# Redesigning an antibody Fv against an Amanita muscaria protein

The target was a DRBM domain-containing protein from Amanita muscaria.

Target sequence: MSTVGQPPISTAAPKVLLNNRCKGRANIEYETSKRGLDHQPTYTCAVQINGTTWGTGSGASKKDAENAAAAAAVKHGDERGAFNAF

Starting Fv, numbered sequentially along each chain: VH: QVHLVQSGSELKKPGASVKVSCKASGYKIRDHDMKWVRQAPGQGLEWMGWILRLFDQTAYAQGFTGRFVFSLDTSVDTAFLEISSLKTEDTGIYYCATRLTIPDPENPGRWVLKDVWGRGTLVTVSS VL: QSVLTQPPSASGTPGQSVNISCSGSSSIVANNAVYWYQQLPGTAPKLLIYRDNNRPSGVPDRFSGSKSDTSASLAISGLRSEDEADYYCATTDLPRRLGLFGGGTKLTVL

In silico complex, binder last:
Amino acid sequence: MSTVGQPPISTAAPKVLLNNRCKGRANIEYETSKRGLDHQPTYTCAVQINGTTWGTGSGASKKDAENAAAAAAVKHGDERGAFNAF
Amino acid sequence: QVHLVQSGSELKKPGASVKVSCKASGYKIRDHDMKWVRQAPGQGLEWMGWILRLFDQTAYAQGFTGRFVFSLDTSVDTAFLEISSLKTEDTGIYYCATRLTIPDPENPGRWVLKDVWGRGTLVTVSS
Amino acid sequence: QSVLTQPPSASGTPGQSVNISCSGSSSIVANNAVYWYQQLPGTAPKLLIYRDNNRPSGVPDRFSGSKSDTSASLAISGLRSEDEADYYCATTDLPRRLGLFGGGTKLTVL
């Protein structure tokens, strides 16, 4: 049972989670491209941490693609132990 | 300081192979992506592809699949481009490049992007 | 097939401003991040502008990037003789994880 009036920290946006994994010590930049028709676009995002690509993701909006890329970067970084550098 | 030191010029005959090296100093290549760019004599820049380190993947641009192979030896911080079955149209300068960011020593909380290129390796293919 | 188009040449006199355009088929410039590189004679390319309008440290603020729905532009103000170089735009095709360069623009400073 969650506490009244406060969402669980686990619902934080993937971009916040990624920054927390880097302990606020990393340059995190998102680059997004668009494909498809304006009424049915597909966005693809790459997230770069200190200039290196850590994740990519896609979605129907820029926000969705950025969130997907951040989630992928968290997963890849956890799997490879890459956040130990921060 | 971050540097990419490329191997020297190569003169080859058609049908031969060449392996260009790109040695990193000042950082570890296992932690960063590497791109390769070709420039034929008097021509513009061509993006050949990437080694994407965290993904353990390579991506080759159209026209660079097949005869062109990127590889790494992380034990000596060196990237390689190998070109097999050389053709005269492979003549050109081959660059390696990487990108990284570091904290700005003069502005805490700010970041400095380093876009680092080797000086290029001239590969000449002629009969 | 070329995807990014630049004028083959541009010119200006010291102290003037110049713009170098970069356009592509099918909204490629509008839909992708745009990069600009300078290549001085006999040297490797140097990044001037990344992701449309950001300057790396060490690039003077007289270099600026901008982008519209149909084209990108590199603006160089206060032209200096050392700005005489080749200039390339580039984009990234993120689904394919590949880059693409424009054909380049030779800038002459008269």

All structures and outcomes were computed, with a predicted interface score standing in for laboratory measurement of binding.

## Round 1: Heavy-chain L54N

Heavy-chain Leu54, in CDR-H2, lay against target Trp54, His76 and Arg80 and hydrogen-bonded to Arg80 through its backbone. The L54N replacement was superior by the score and became the reference. Asn54 only grazed the target, but heavy-chain His32, Leu52 and Phe55 gained packing against target Asn50, Thr52 and Arg80, respectively. The benefit may have come from this resettling of the loops.

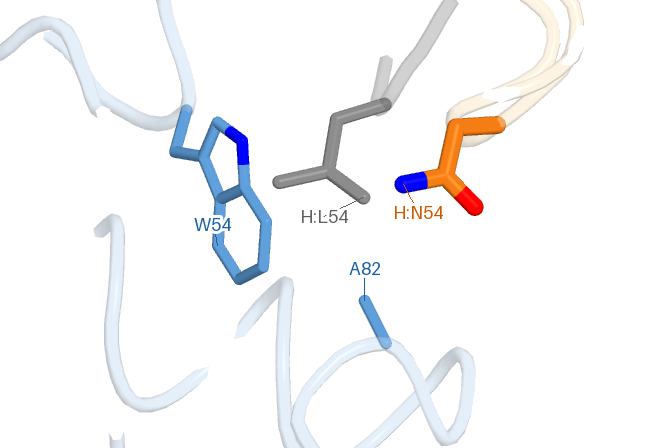
Heavy-chain L54N near target Trp54 and Ala82, with the old binder laid onto the new pose, the old side chain gray, the new one orange and target residues blue. In every panel, a dashed line is a polar contact in that particular model; the text follows the consensus of the predictions, so the two can differ.

## Round 2: Heavy-chain L100M

Heavy-chain Leu100, in CDR-H3, brushed target Asn50 and Gly51. With methionine there, the design was inferior by the score. Met100 was equally peripheral, and the three packing contacts gained in round 1 disappeared, suggesting an indirect effect on neighboring loops.

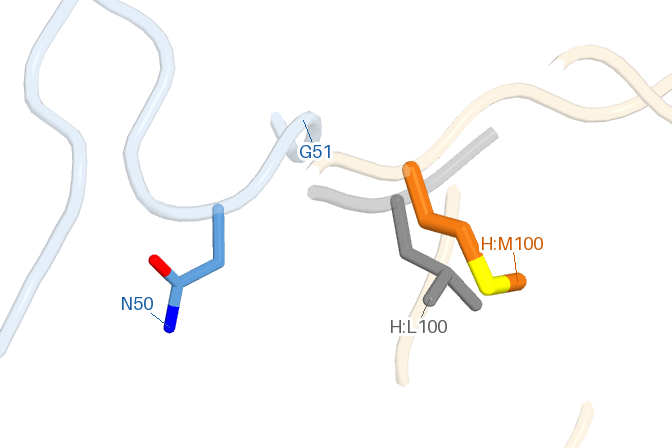
Heavy-chain L100M beside target Asn50 and Gly51.

## Round 3: Heavy-chain D31L

Heavy-chain Asp31, in CDR-H1, made a backbone hydrogen bond to target Thr52. Replacement by leucine left the score essentially unchanged, and the reference stood. The bond was lost, while light-chain Asp93 gained a salt bridge to target Arg35. Such distant gains may have offset the loss.

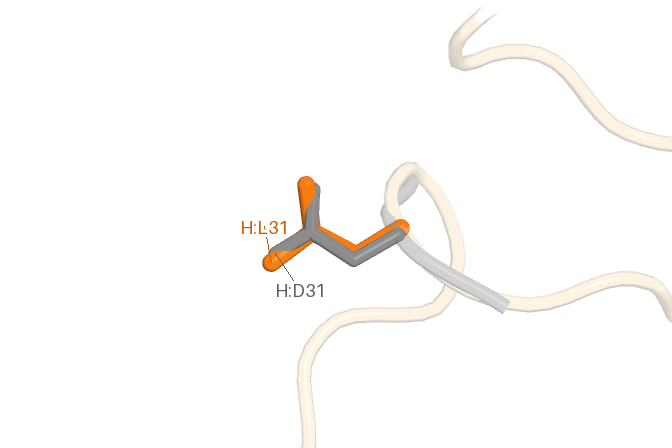
Heavy-chain D31L, with no target residue close enough to be drawn.

## Round 4: Heavy-chain D31E

The same Asp31, with its bond to target Thr52, was next lengthened to glutamate. This version proved inferior by the score. The backbone bond survived, but heavy-chain His32, Leu52 and Phe55 each lost a packing contact. Preserving charge was evidently no guarantee of preserving the surrounding fit.

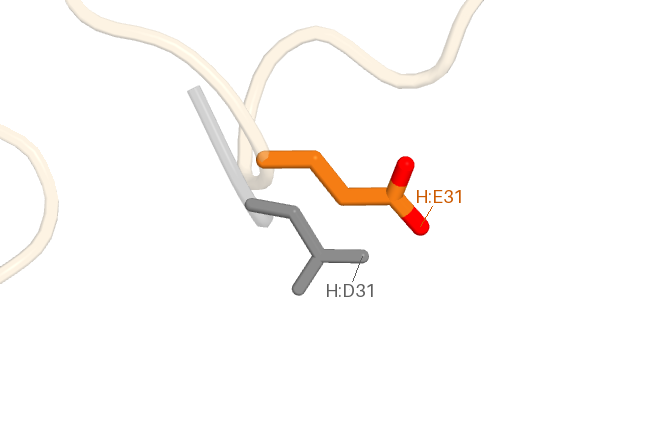
Heavy-chain D31E, with no target residue within drawing range.

## Round 5: Light-chain N32S

Light-chain Asn32, in CDR-L1, had only a glancing contact with target Ser33. The score rated its serine replacement far inferior. The new side chain touched the same residue just as lightly, so local contacts did not explain the drop, although heavy-chain Phe55 lost packing on target Trp54 and Arg80.

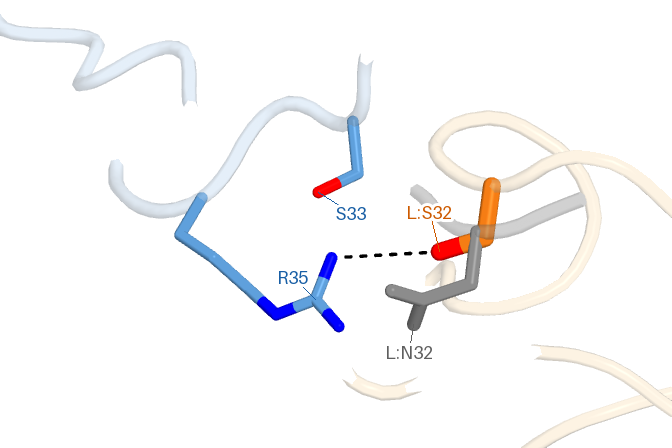
Light-chain N32S near target Ser33 and Arg35.

## Round 6: Heavy-chain D56Q and light-chain R51K

Heavy-chain Asp56 formed a salt bridge with target Arg80. Light-chain Arg51, in CDR-L2, rested on target Glu29, paired with Glu31 and hydrogen-bonded to Gln48. Together, D56Q and R51K were inferior by the score. Neutral Gln56 held no steady contact, and Lys51 made only a salt bridge to target Glu29, lacking arginine's broad hydrogen-bonding head. Either loss could have been responsible.

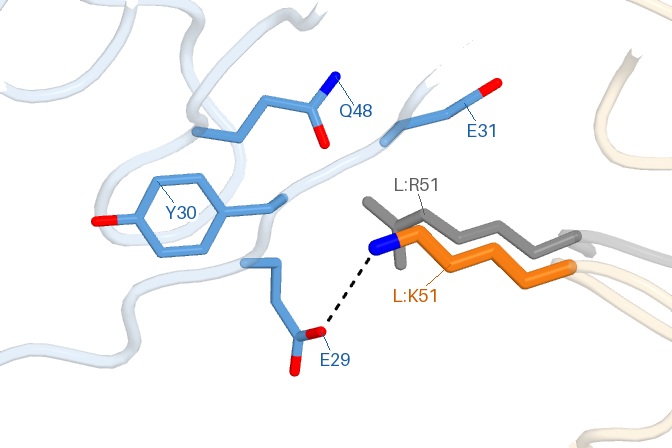
Light-chain R51K with target Glu29, Tyr30, Glu31 and Gln48.

## Round 7: Heavy-chain D33K

Heavy-chain Asp33, in CDR-H1, skimmed target Gly51 and Thr52. Reversing its charge with lysine gave a design far inferior by the score, for which no reliable binding pose emerged. A long, positive side chain may have been hard to accommodate against this uncharged stretch of target.

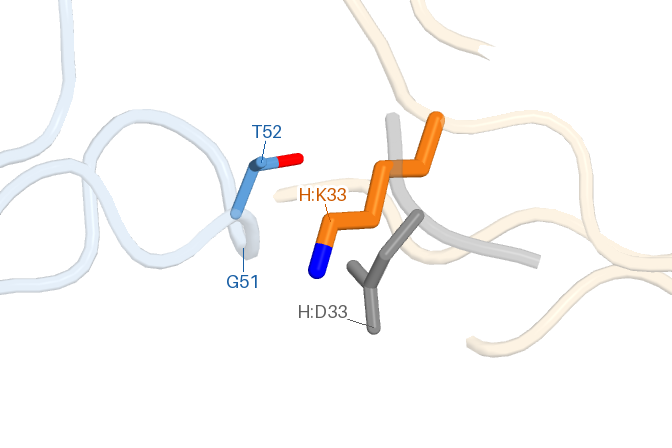
Heavy-chain D33K beside target Gly51 and Thr52.

## Round 8: Light-chain N31E and P95Y

Light-chain Asn31 packed against target Lys34 and hydrogen-bonded to its backbone, while light-chain Pro95, in CDR-L3, sat on target Thr44 and Thr56. By the score, the combination of N31E and P95Y was far inferior. The pose shifted: the new glutamate traded the Lys34 bonds for bonds to target Ser33 and Gly36, and the bulky tyrosine extended to target Gly57. Either replacement might have displaced the Fv.

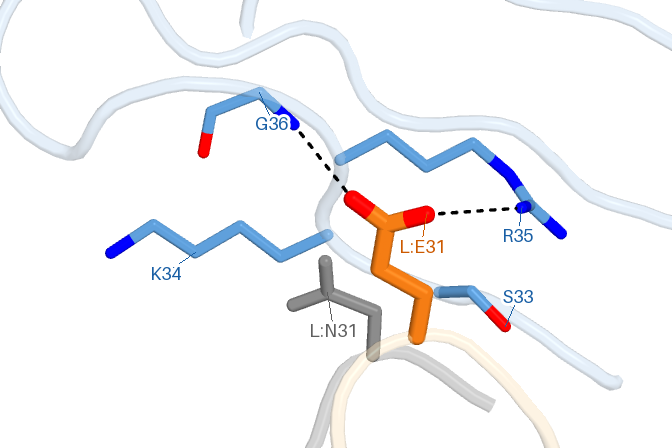
Light-chain N31E with target Ser33, Lys34, Arg35 and Gly36.

## Round 9: Light-chain L94Q

Light-chain Leu94, in CDR-L3, nestled among target Glu31, Thr32, Ser33, Thr44 and Ala46. Glutamine in its place was far inferior by the score, and the complex could not be modelled with confidence. Leucine probably served as a hydrophobic anchor on these strands, where a polar amide would be costly to bury.

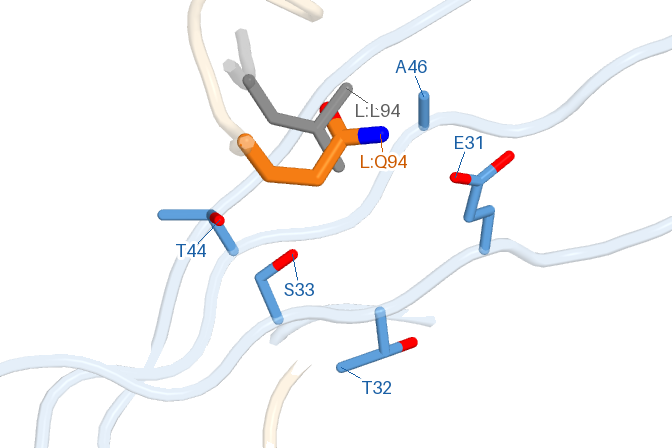
Light-chain L94Q among target Glu31, Thr32, Ser33, Thr44 and Ala46.

## Round 10: Light-chain A33K

Light-chain Ala33, in CDR-L1, lay against target Glu31. The lysine replacement came out inferior by the score. Lys33 still packed there but formed no salt bridge, so it apparently added bulk without an electrostatic return.

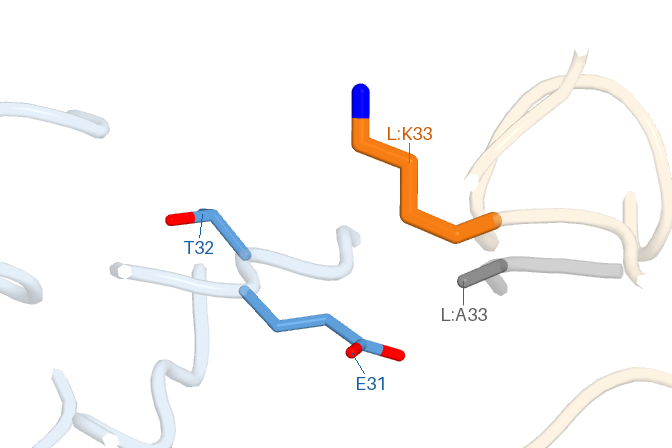
Light-chain A33K next to target Glu31 and Thr32.

## Round 11: Heavy-chain F55K

Heavy-chain Phe55, in CDR-H2, packed against target Trp54, His76 and Arg80, where a strand met a helix. The score placed F55K far below the reference, and the predicted pose became unreliable. Lysine removed a flat aromatic surface and would have brought positive charge near target Arg80, both plausible penalties.

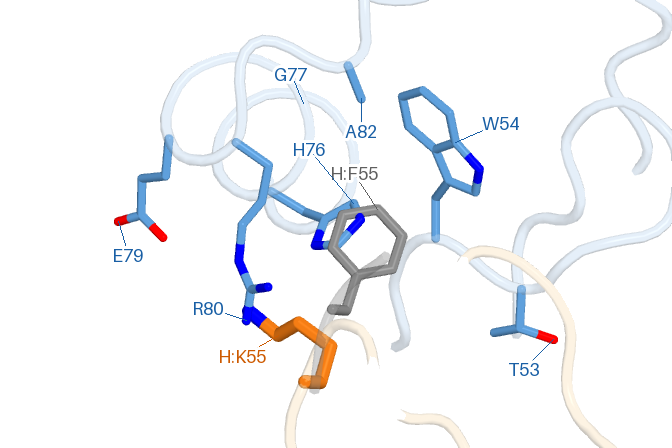
Heavy-chain F55K near target Trp54, His76 and Arg80.

## Round 12: Heavy-chain W111L and light-chain A33R

Heavy-chain Trp111, in CDR-H3, covered the target loop of Arg25, Ala26 and Asn27, and light-chain Ala33 contacted target Glu31. The double replacement W111L and A33R was far inferior by the score, with no dependable pose. Leucine may have been too small to cover the loop, or arginine too large for the alanine site; the two effects could not be separated.

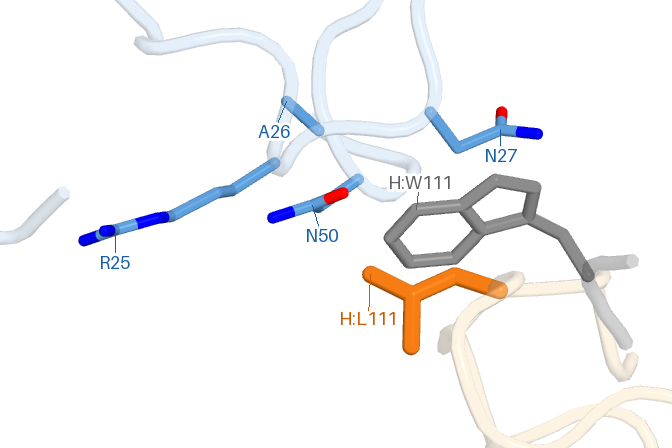
Heavy-chain W111L with target Arg25, Ala26, Asn27 and Asn50.

## Round 13: Heavy-chain D33E

Heavy-chain Asp33, still at the fringe of target Gly51 and Thr52, was changed to glutamate. Superior by the score, this design became the reference. Glu33 lightly touched target Thr52 and Thr53, too little to explain the gain. Taken with round 7, the result suggested that the site accepted extra length if the charge stayed negative.

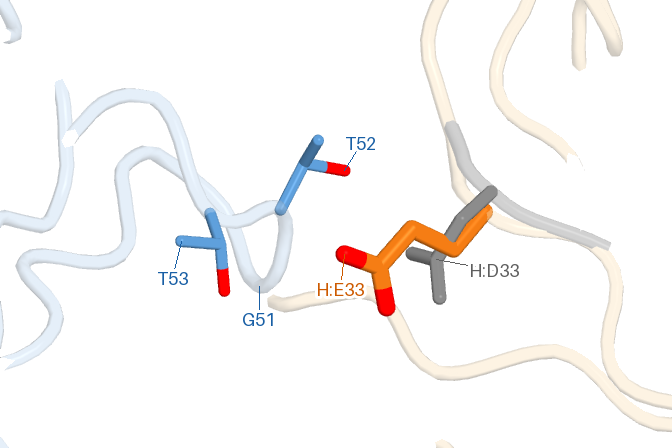
Heavy-chain D33E beside target Gly51, Thr52 and Thr53.

## Round 14: Light-chain N31R

Light-chain Asn31, packed on target Lys34 and bonded to its backbone, was this time replaced alone, by arginine. The result was far inferior by the score. Arg31 kept the backbone-to-backbone bond, lost the second bond to Lys34, and reached target Gly36 and Asp38, forming a salt bridge with the latter. That ion pair did not rescue the design, perhaps because asparagine's short amide fitted the strand edge better.

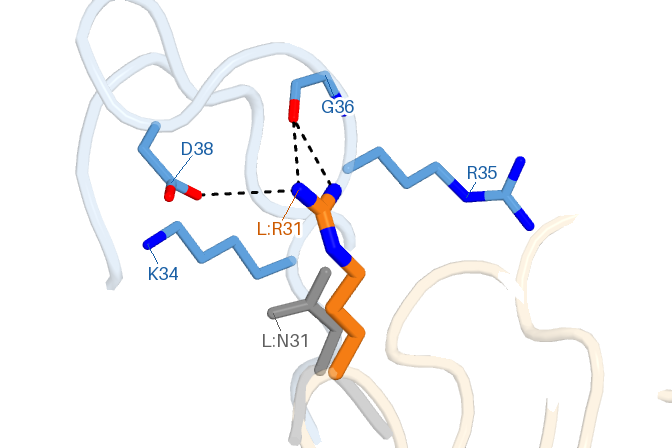
Light-chain N31R with target Lys34, Arg35, Gly36 and Asp38.

## Round 15: Heavy-chain L100M and light-chain P95E

Heavy-chain Leu100 grazed target Asn50 and Gly51, and light-chain Pro95 rested on target Thr44 and Thr56. The pair L100M and P95E was superior by the score, and both entered the reference. Met100 remained marginal, whereas Glu95 formed a salt bridge with target Arg35 and a hydrogen bond to Thr44. Heavy-chain Glu33 also gained a bond to the target Thr53 backbone. Because L100M alone had been inferior, Glu95 was the likelier contributor, though it was never tested alone and the background had changed since round 2.

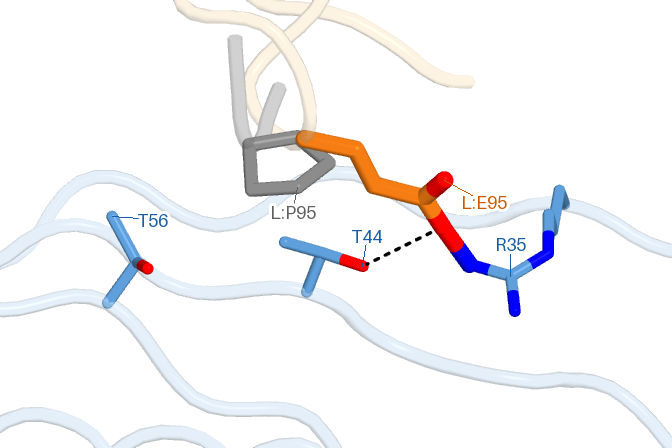
Light-chain P95E with target Arg35, Thr44 and Thr56.

## Round 16: Heavy-chain N54L

Heavy-chain Asn54, now making a backbone hydrogen bond to target Arg80, was returned to leucine. The score found this replacement superior, and it was kept. Leu54 retained the bond and added packing against target Trp54. Since the opposite exchange had helped in round 1, the preference here seemed to depend on the intervening replacements.

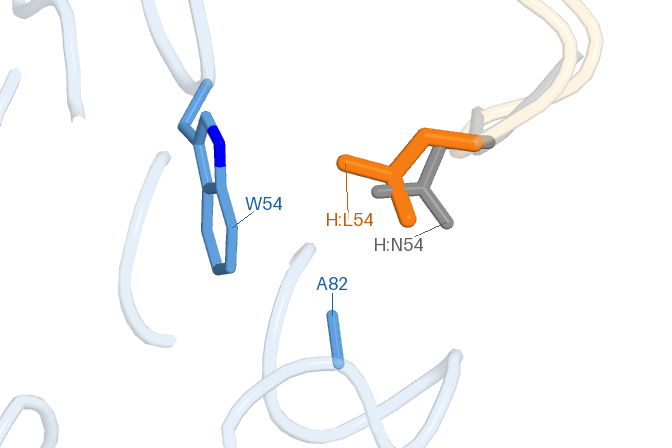
Heavy-chain N54L near target Trp54 and Ala82.

## The final design

Round 16 gave the best design overall: VH: QVHLVQSGSELKKPGASVKVSCKASGYKIRDHEMKWVRQAPGQGLEWMGWILRLFDQTAYAQGFTGRFVFSLDTSVDTAFLEISSLKTEDTGIYYCATRMTIPDPENPGRWVLKDVWGRGTLVTVSS VL: QSVLTQPPSASGTPGQSVNISCSGSSSIVANNAVYWYQQLPGTAPKLLIYRDNNRPSGVPDRFSGSKSDTSASLAISGLRSEDEADYYCATTDLERRLGLFGGGTKLTVL

It differed from the start by heavy-chain D33E and L100M and light-chain P95E. It was far superior to the starting Fv by the score, and its interface was predicted with confidence.

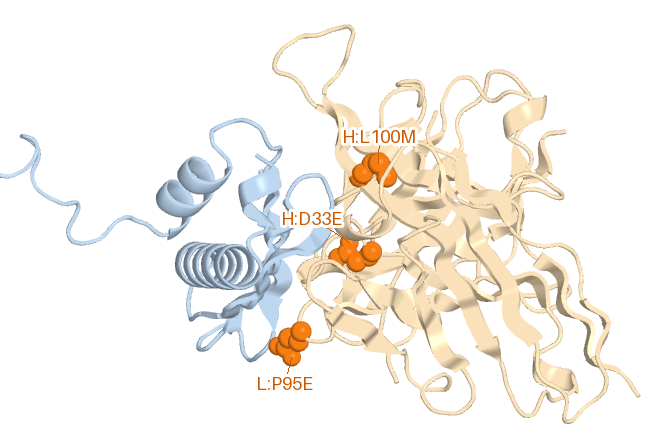
The final complex, with the target pale blue, the binder pale orange and the side chains that differ from the start as orange spheres.

## What the predictions favored

The predictions favored hydrophobic anchors: light-chain Leu94 on the target strands around Thr32 and Thr44, and heavy-chain Phe55 against target Trp54, His76 and Arg80. Heavy-chain Leu54 supported the latter in the final context. Heavy-chain Trp111 covered target Arg25 to Asn27, though its importance was not isolated.

Around these anchors, the favored design matched charges: heavy-chain Asp56 with target Arg80, light-chain Glu95 with target Arg35, and light-chain Arg51 with target Glu29. It also bonded to the target backbone, through heavy-chain Thr101 at Asn50, heavy-chain Glu33 at Thr53 and light-chain Asn31 at Lys34. In CDR-L1, the short Asn31, Asn32 and Ala33 were preferred to every alternative tried.

The predictions argued against polar or charged replacements for light-chain Leu94 and heavy-chain Phe55, lysine at heavy-chain position 33, and long charged side chains at light-chain positions 31 and 33, even with an oppositely charged target residue nearby.